Client: The target is a zinc ribbon domain-containing protein from Planctomycetota, possibly just one domain of it: MGKRKRTVGLIAFLKGSTDPAAGMPGCANFDHHYGGCLLADTCKVQEDQRCGYFERAVLPTAEEIGFTDVVYSAYETQVGIAGNGLLKRGQIRRCPDCGDEVGPRQRFCPKCSRRRRQQSYRRARQKHRLVRNS

The starting design is an 81-residue minibinder: SSRRVRRMEEEVESMIKEVLKSAISKPIKIWAISLSRQLDYLIKSLKKSDEIMEKALSNRINMLEMLFEAVEEEKREAARQ

Backbone model:
Amino acid sequence: MGKRKRTVGLIAFLKGSTDPAAGMPGCANFDHHYGGCLLADTCKVQEDQRCGYFERAVLPTAEEIGFTDVVYSAYETQVGIAGNGLLKRGQIRRCPDCGDEVGPRQRFCPKCSRRRRQQSYRRARQKHRLVRNS
Amino acid sequence: SSRRVRRMEEEVESMIKEVLKSAISKPIKIWAISLSRQLDYLIKSLKKSDEIMEKALSNRINMLEMLFEAVEEEKREAARQ
Repeated sequence: MGKRKRTVGLIAFLKGSTDPAAGMPGCANFDHHYGGCLLADTCKVQEDQRCGYFERAVLPTAEEIGFTDVVYSAYETQVGIAGNGLLKRGQIRRCPDCGDEVGPRQRFCPKCSRRRRQQSYRRARQKHRLVRNS
Repeated sequence: SSRRVRRMEEEVESMIKEVLKSAISKPIKIWAISLSRQLDYLIKSLKKSDEIMEKALSNRINMLEMLFEAVEEEKREAARQ
């Protein structure tokens, strides 16, 4: 059997790190001292239930760290809304050349970005050689 | 109490603006952006409900203090170069 897809990333994503330099903010309502939720007795996400706050305020961070597909898919599967869920295909930024997920302010993945820069350079050099009178 | 919430909102907005202006590294910017989004959602919720405010805002203020310290540390590191 092949390797299973990781689902542990959802809980790690939810908890985050209390060190801002780690760049993993998590849910601000997660109680790092006692576990659970600072606003409720338990964290609904840890109980495999939908949480409105998590969906609206926390999940978008997955896009910023480039794990939208992994985190949204894990959440939707866990709470029973896979296939009819929160992930809007137009919301995921993807490299137009290869389809890999990219983060904010990125249009192409690193590999495709490098290739397109070289292609643009060749075209600029070719245009410069051809348009000597314009 | 609505005056208190409005004052807190103004203070939070000022703190977030300063952090985003000052942050240098991508990890700290990501942390700041996420916290800003979570604070905005919570503050909007508090304008609709009286009971959520003190615990959640106190925790977020603590997180902002941690973020300010991290920004100060990276400024010190940048100045050493």

What is the site like?

Consultant: Its helical parts include target Pro20 to Ala22, Tyr53 and much of Arg56 to Ile65. Loops supply Ser17, Thr18, Gly23 to His32, Leu38 and Leu39. All structures and outcomes here come from prediction and may not reflect real binding.

Client: The first round is S34Y+N59T+R60K, in binder helices 2 and 3. Is that favourable for binding?

Consultant: The starting design, our first working design, has no reliable placement on the target, so none of its residues has known contacts. The change is predicted to be unfavourable. The variant is unplaced too, leaving the cause unclear.

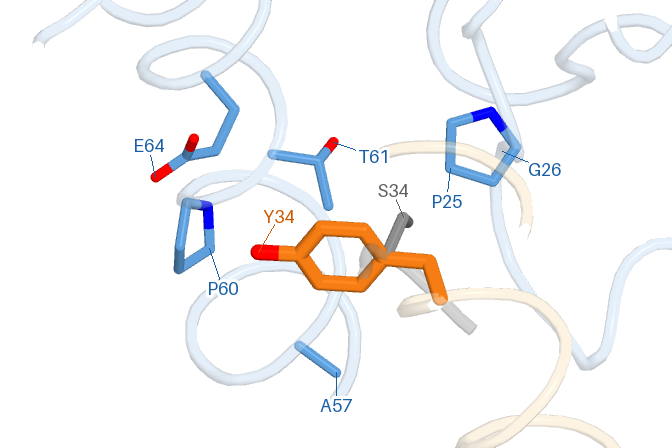
S34Y near target Pro25, Ala57 and Thr61, with the old side chain gray, the new one orange and target residues blue. Dashes in these pictures mark polar contacts in a single prediction; the discussion ignores those that don't recur across predictions.

Client: Is I33L+Y41F, in helix 2, a predicted gain-of-affinity change?

Consultant: Neither original residue has an established partner, and predicted affinity is about unchanged. Leu33 grazes target Glu64, while Phe41 rests against target Tyr53, Arg56 and Ala57. That surface plausibly suits a ring, but we keep the start.

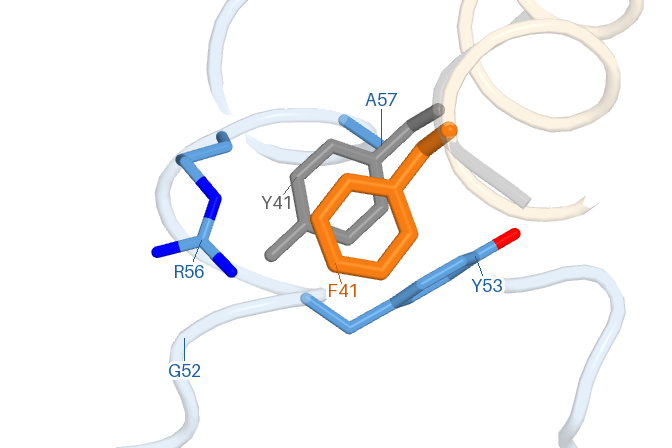
Y41F beside target Tyr53, Arg56 and Ala57.

Client: Verdict on W31R+I33M+R37N, all in helix 2?

Consultant: The old residues have no trustworthy contacts. The change is predicted to be detrimental. No dependable pose emerges, so none of the mutations can be singled out.

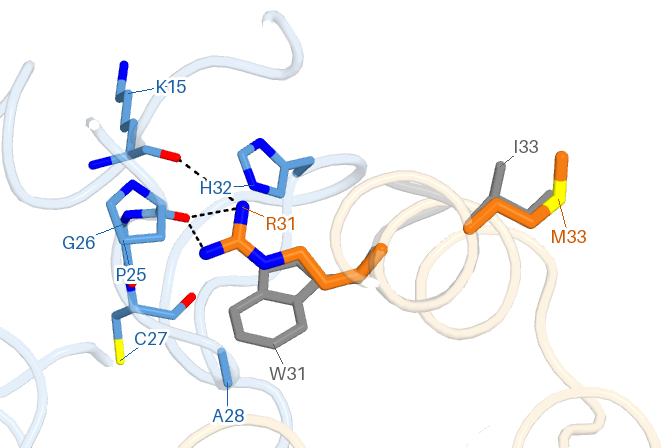
W31R and I33M, superposed on the old binder, near target Pro25, Cys27 and His32.

Client: My colleague thinks I30P+R37K+Q38E, at other unplaced helix 2 positions, is predicted to bind more poorly than the working design. True?

Consultant: The prediction agrees with your colleague. The placement stays uncertain. Proline lacks the backbone NH that a helix uses, which may contribute, but it is not tested alone.

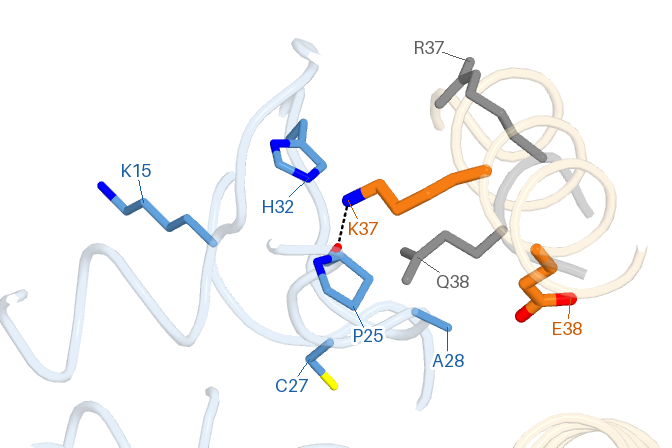
Q38E and R37K, superposed on the old binder, near target Lys15, Pro25 and Ala28.

Client: Does R37W alone improve complementarity?

Consultant: Binder Arg37 has no defined partner yet, and modelled binding is essentially unchanged. Trading its charge for a large aromatic ring does not settle the binder onto the target.

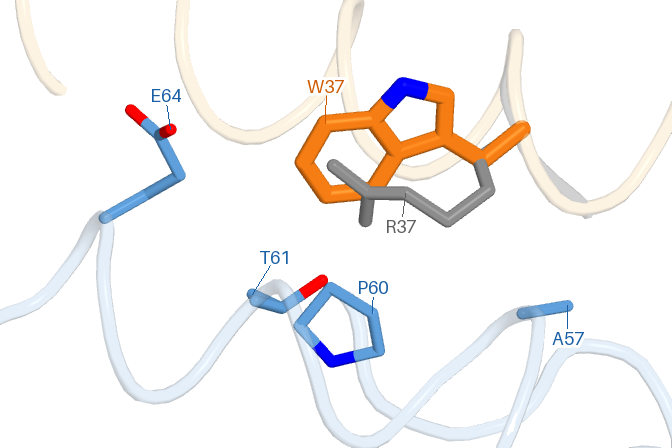
R37W, superposed on the old binder, near target Ala57, Pro60 and Glu64.

Client: Is P27E, in helix 2, favourable?

Consultant: Binder Pro27's contacts are unknown. The prediction is neutral, neither favourable nor harmful. Glu27 lies against target Ala21, Ala22 and Gly23, which offer no positive charge to pair with, perhaps explaining the lack of gain.

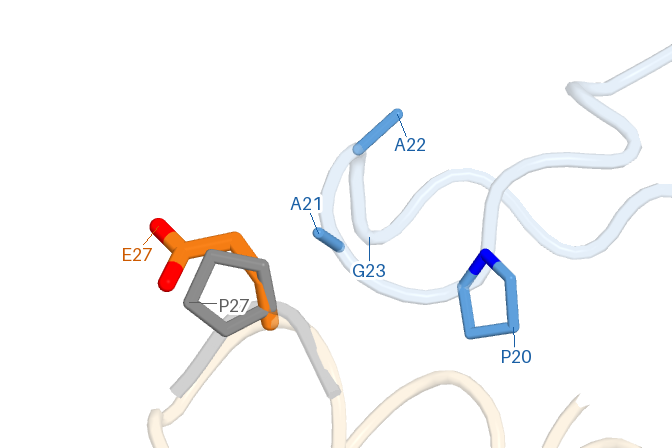
P27E beside target Ala21, Ala22 and Gly23.

Client: Does P27L+R37F+Q38M gain predicted affinity?

Consultant: No, replacing these unplaced residues reduces predicted affinity. Helix 2 becomes more hydrophobic, yet still finds no convincing position on the target.

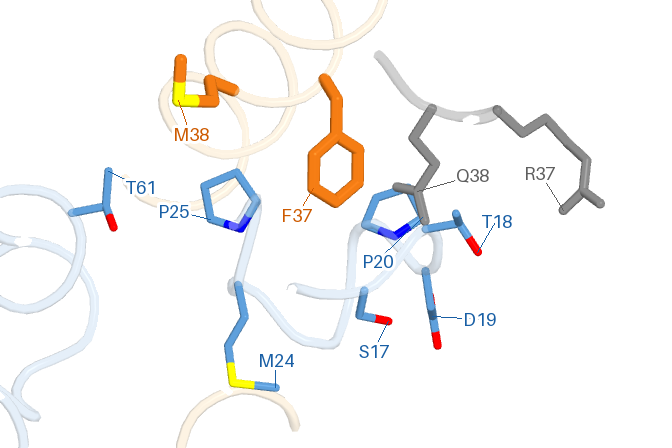
R37F and Q38M, superposed on the old binder, near target Pro20, Met24 and Pro25.

Client: Verdict on I30S+Q38F in helix 2 with A70Y in helix 3?

Consultant: Again the originals have no assignable contacts. It is computed to be detrimental, and without a credible interface I cannot say whether the added rings or the lost isoleucine matter.

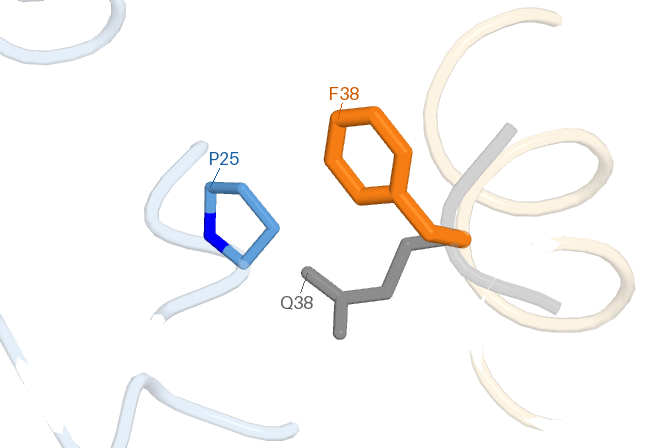
Q38F, superposed on the old binder, near target Pro25.

Client: My colleague believes S34H+R37Y+A70V, in the same two helices, has poorer modelled binding than the working design. Does it?

Consultant: What the old residues touch is still unknown, but yes, predicted binding is poorer. Binder positions 34 and 70 both grow, though no reliable pose shows whether crowding results.

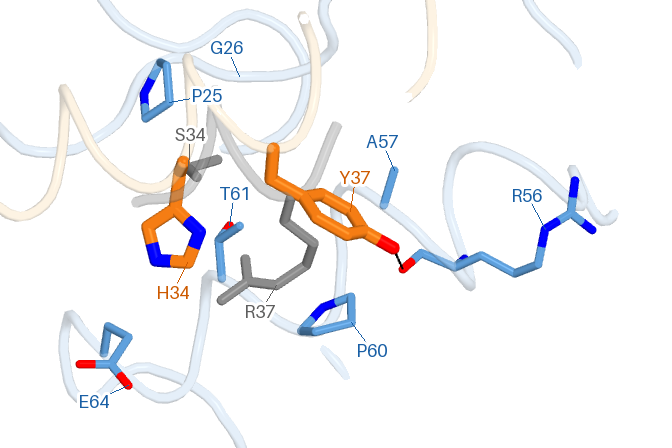
S34H and R37Y near target Pro25, Ala57, Pro60 and Thr61.

Client: Does S34N alone improve the fit?

Consultant: Binder Ser34 has no established contact, and modelled binding worsens. The variant remains unplaced. Tyrosine and histidine here also appear in poorer variants, so a small side chain may be preferred.

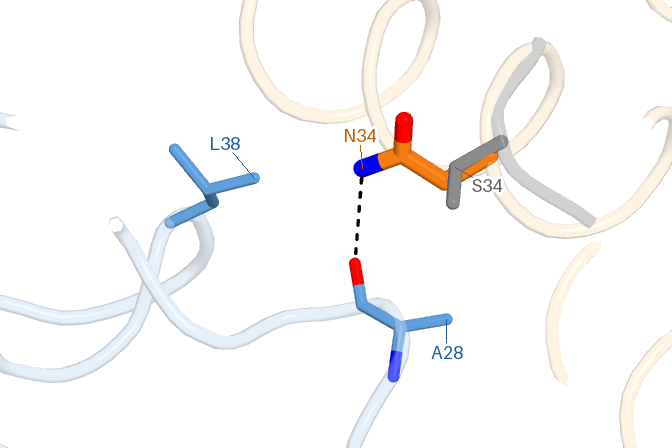
S34N, superposed on the old binder, near target Ala28 and Leu38.

Client: Would W31Y+Q38Y, in helix 2, be favourable?

Consultant: Neither old residue has known partners. The pair is predicted to be unfavourable, with no firm pose to separate the roles of the tyrosines.

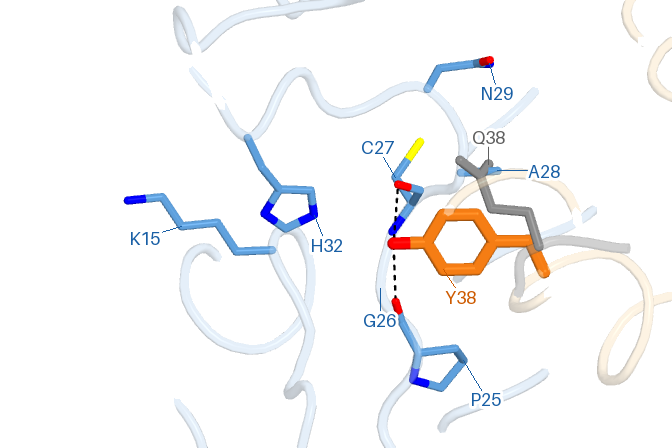
Q38Y, superposed on the old binder, near target Pro25, Cys27, Ala28 and His32.

Client: Is R37E+Q38D a gain in computed affinity?

Consultant: These helix 2 neighbours also lack assigned contacts, and expected affinity falls. The patch turns acidic, but the pose is too uncertain to blame any particular repulsion.

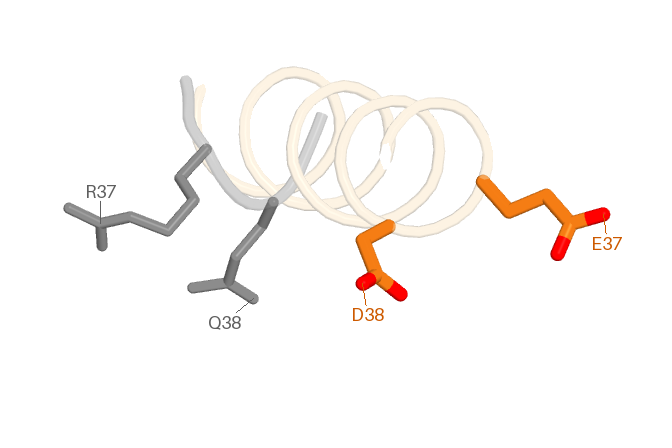
Q38D and R37E, superposed on the old binder, with no target residue close enough to draw.

Client: Verdict on N59Q+N62S, in helix 3?

Consultant: Neither asparagine has a known partner. The prediction is strongly beneficial, and this becomes the working design, now with a defined pose. Gln59 hydrogen-bonds to the backbone of target Ala28 and Phe30 and lies against Leu38, while Ser62 makes no lasting contact. Glutamine's extra methylene may let its amide reach that loop, although the mutations are not tested separately.

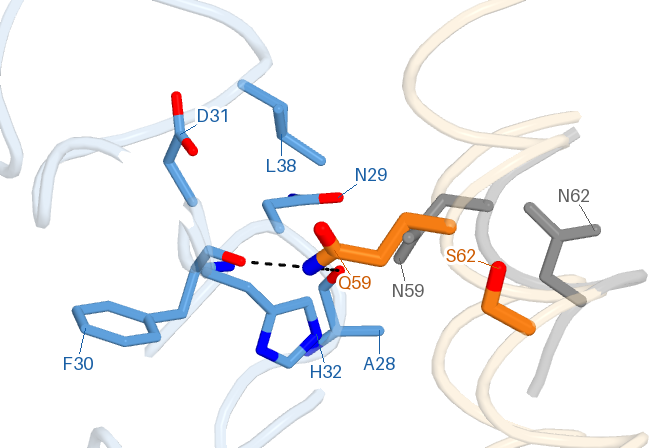
N59Q and N62S with target Ala28, Asn29, Phe30, His32 and Leu38.

Client: My colleague suspects I30A+W31Y+Q59R is predicted to bind more poorly than that. Is it so?

Consultant: In helix 2, Ile30 meets target Glu64 and Ile65, and Trp31 covers target Pro20, Gly23, Met24 and Pro25. Gln59 holds the loop backbone. Your colleague's view holds: predicted binding is far poorer, and the defined pose is lost. Several contact points change together, so no single one can be blamed.

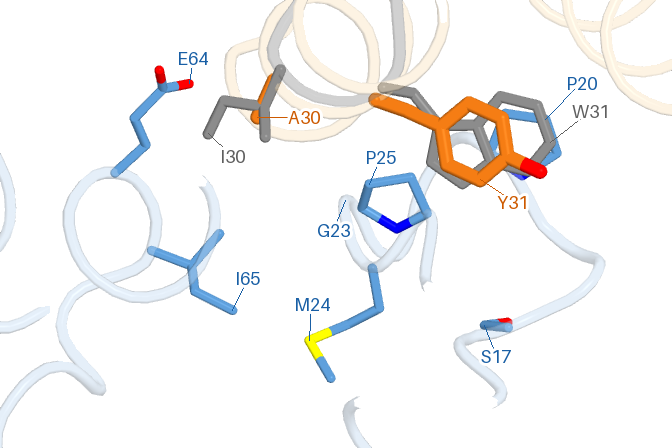
W31Y and I30A, laid onto the earlier pose, near target Pro20, Pro25, Glu64 and Ile65.

Client: Does W31Y by itself improve complementarity?

Consultant: Trp31 spans that target stretch from Pro20 to Pro25. Without it, modelled binding worsens greatly and the placement becomes unreliable. In this sequence, the pose may depend on tryptophan's broader ring.

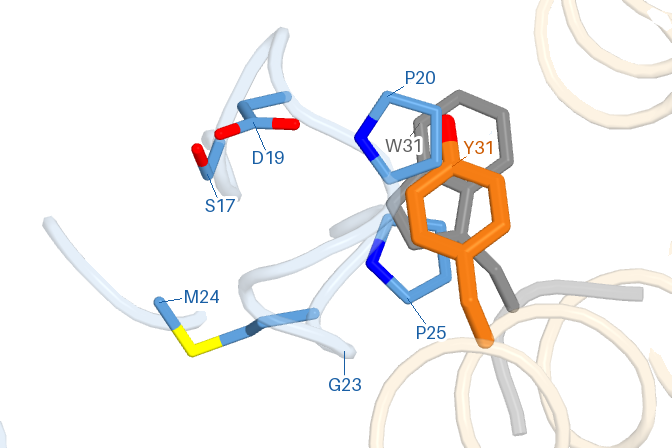
W31Y beside target Pro20, Gly23, Met24 and Pro25.

Client: Is R37L, in helix 2, favourable?

Consultant: Arg37 now lies against target Ala57 and Pro60, hydrogen-bonds to Thr61 and forms a salt bridge with Glu64. The mutation is predicted to be favourable and joins the working design. Leu37 keeps only the Ala57 and Pro60 contacts, and binder Gln38 loses touch with target Cys27. A compact hydrocarbon probably suits that nonpolar patch, while exposed polar bonds compete with water. Tryptophan's neutral result, albeit in the starting sequence, suggests hydrophobicity alone is not enough.

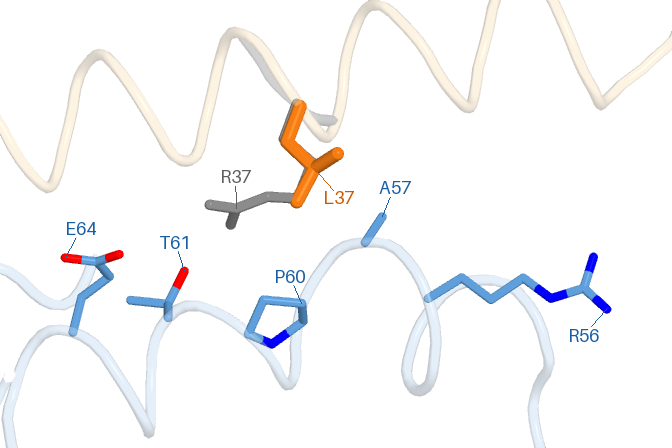
R37L beside target Ala57, Pro60, Thr61 and Glu64.

Client: Is W31Y+I33R+I52T a predicted gain-of-affinity change?

Consultant: Trp31 currently touches target Gly23, Met24 and Pro25, Ile33 has no steady partner, and Ile52, in helix 3, meets target Leu39. Yes, predicted affinity improves, and all three mutations are carried forward. Tyr31 keeps the tryptophan's contacts and adds target Pro20, Arg33 forms a salt bridge with target Glu64, and Thr52 stays on Leu39. Binder Gln38 also gains target Val58, and Gln59 gains contact with target His32, including a backbone hydrogen bond.

Since W31Y alone was so harmful earlier, its effect seems to depend on context, perhaps Leu37 or the accompanying mutations. None can take individual credit.

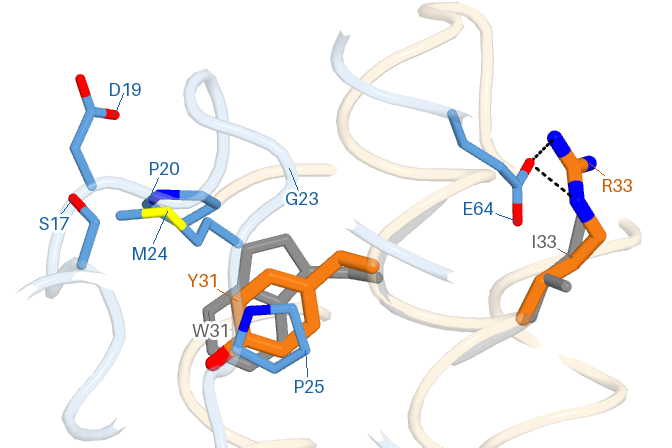
W31Y and I33R with target Pro20, Met24, Pro25 and Glu64.

Client: Verdict on R33E?

Consultant: Arg33 pairs with target Glu64. Reversing its charge is predicted to be neutral, so the working design stays. Glu33 has no steady target contact, which suggests the salt bridge contributes little and is unlikely to explain the previous gain by itself.

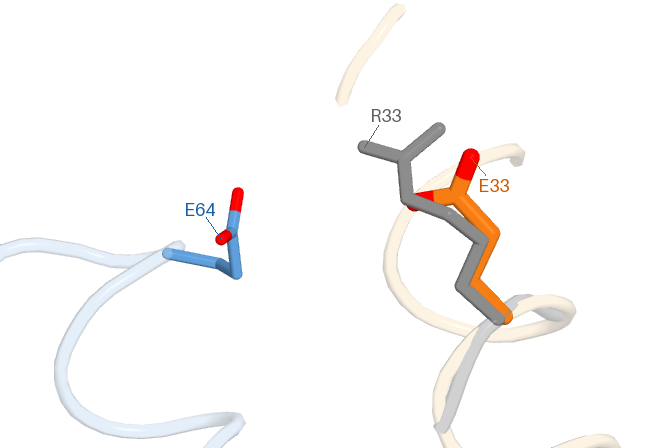
R33E near target Glu64.

Client: Which design is best overall?

Consultant: The one carrying W31Y+I33R+R37L+I52T+N59Q+N62S, predicted to bind far better than the start, with a confidently modelled interface: SSRRVRRMEEEVESMIKEVLKSAISKPIKIYARSLSLQLDYLIKSLKKSDETMEKALSQRISMLEMLFEAVEEEKREAARQ

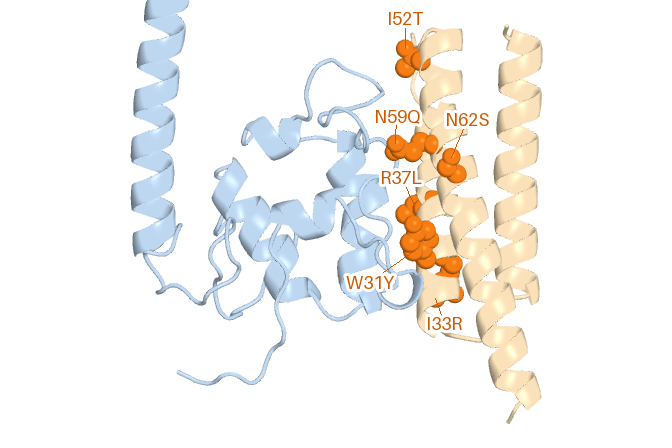
The final complex, with the target pale blue, the binder pale orange and side chains that differ from the start as orange spheres.

Client: So what does this target want from a binder?

Consultant: The predictions favour polar groups that reach the target's loop backbone. Binder Gln59 hydrogen-bonds to the backbone of target Ala28, Phe30 and His32. Binder Gln38 does likewise with Gly26 and Ala28 and also bonds to Tyr53, while binder Arg60 bonds to Asn29 and Tyr53.

Around these, they favour nonpolar cover: an aromatic at binder position 31 over target Pro20 to Pro25, leucine at 37 on Ala57 and Pro60, Ile30 against Glu64 and Ile65, and a ring at 41 against Tyr53 and Arg56. Binder Met63 meets target Pro25, binder Met66, Leu67 and Ala70 gather around target Pro20, and binder Leu42 and Thr52 meet target Leu39. Many of these roles are inferred from the structure alone.

The predictions argue against enlarging binder Ser34, which fits against target Pro25 and hydrogen-bonds to Thr61. Every variant replacing Gln38 also fares worse, though always with other mutations and before a pose is established. Avoid relying on salt bridges to target Glu64, and do not assume tyrosine and tryptophan are interchangeable at binder position 31, where the result appears to depend on the rest of the design.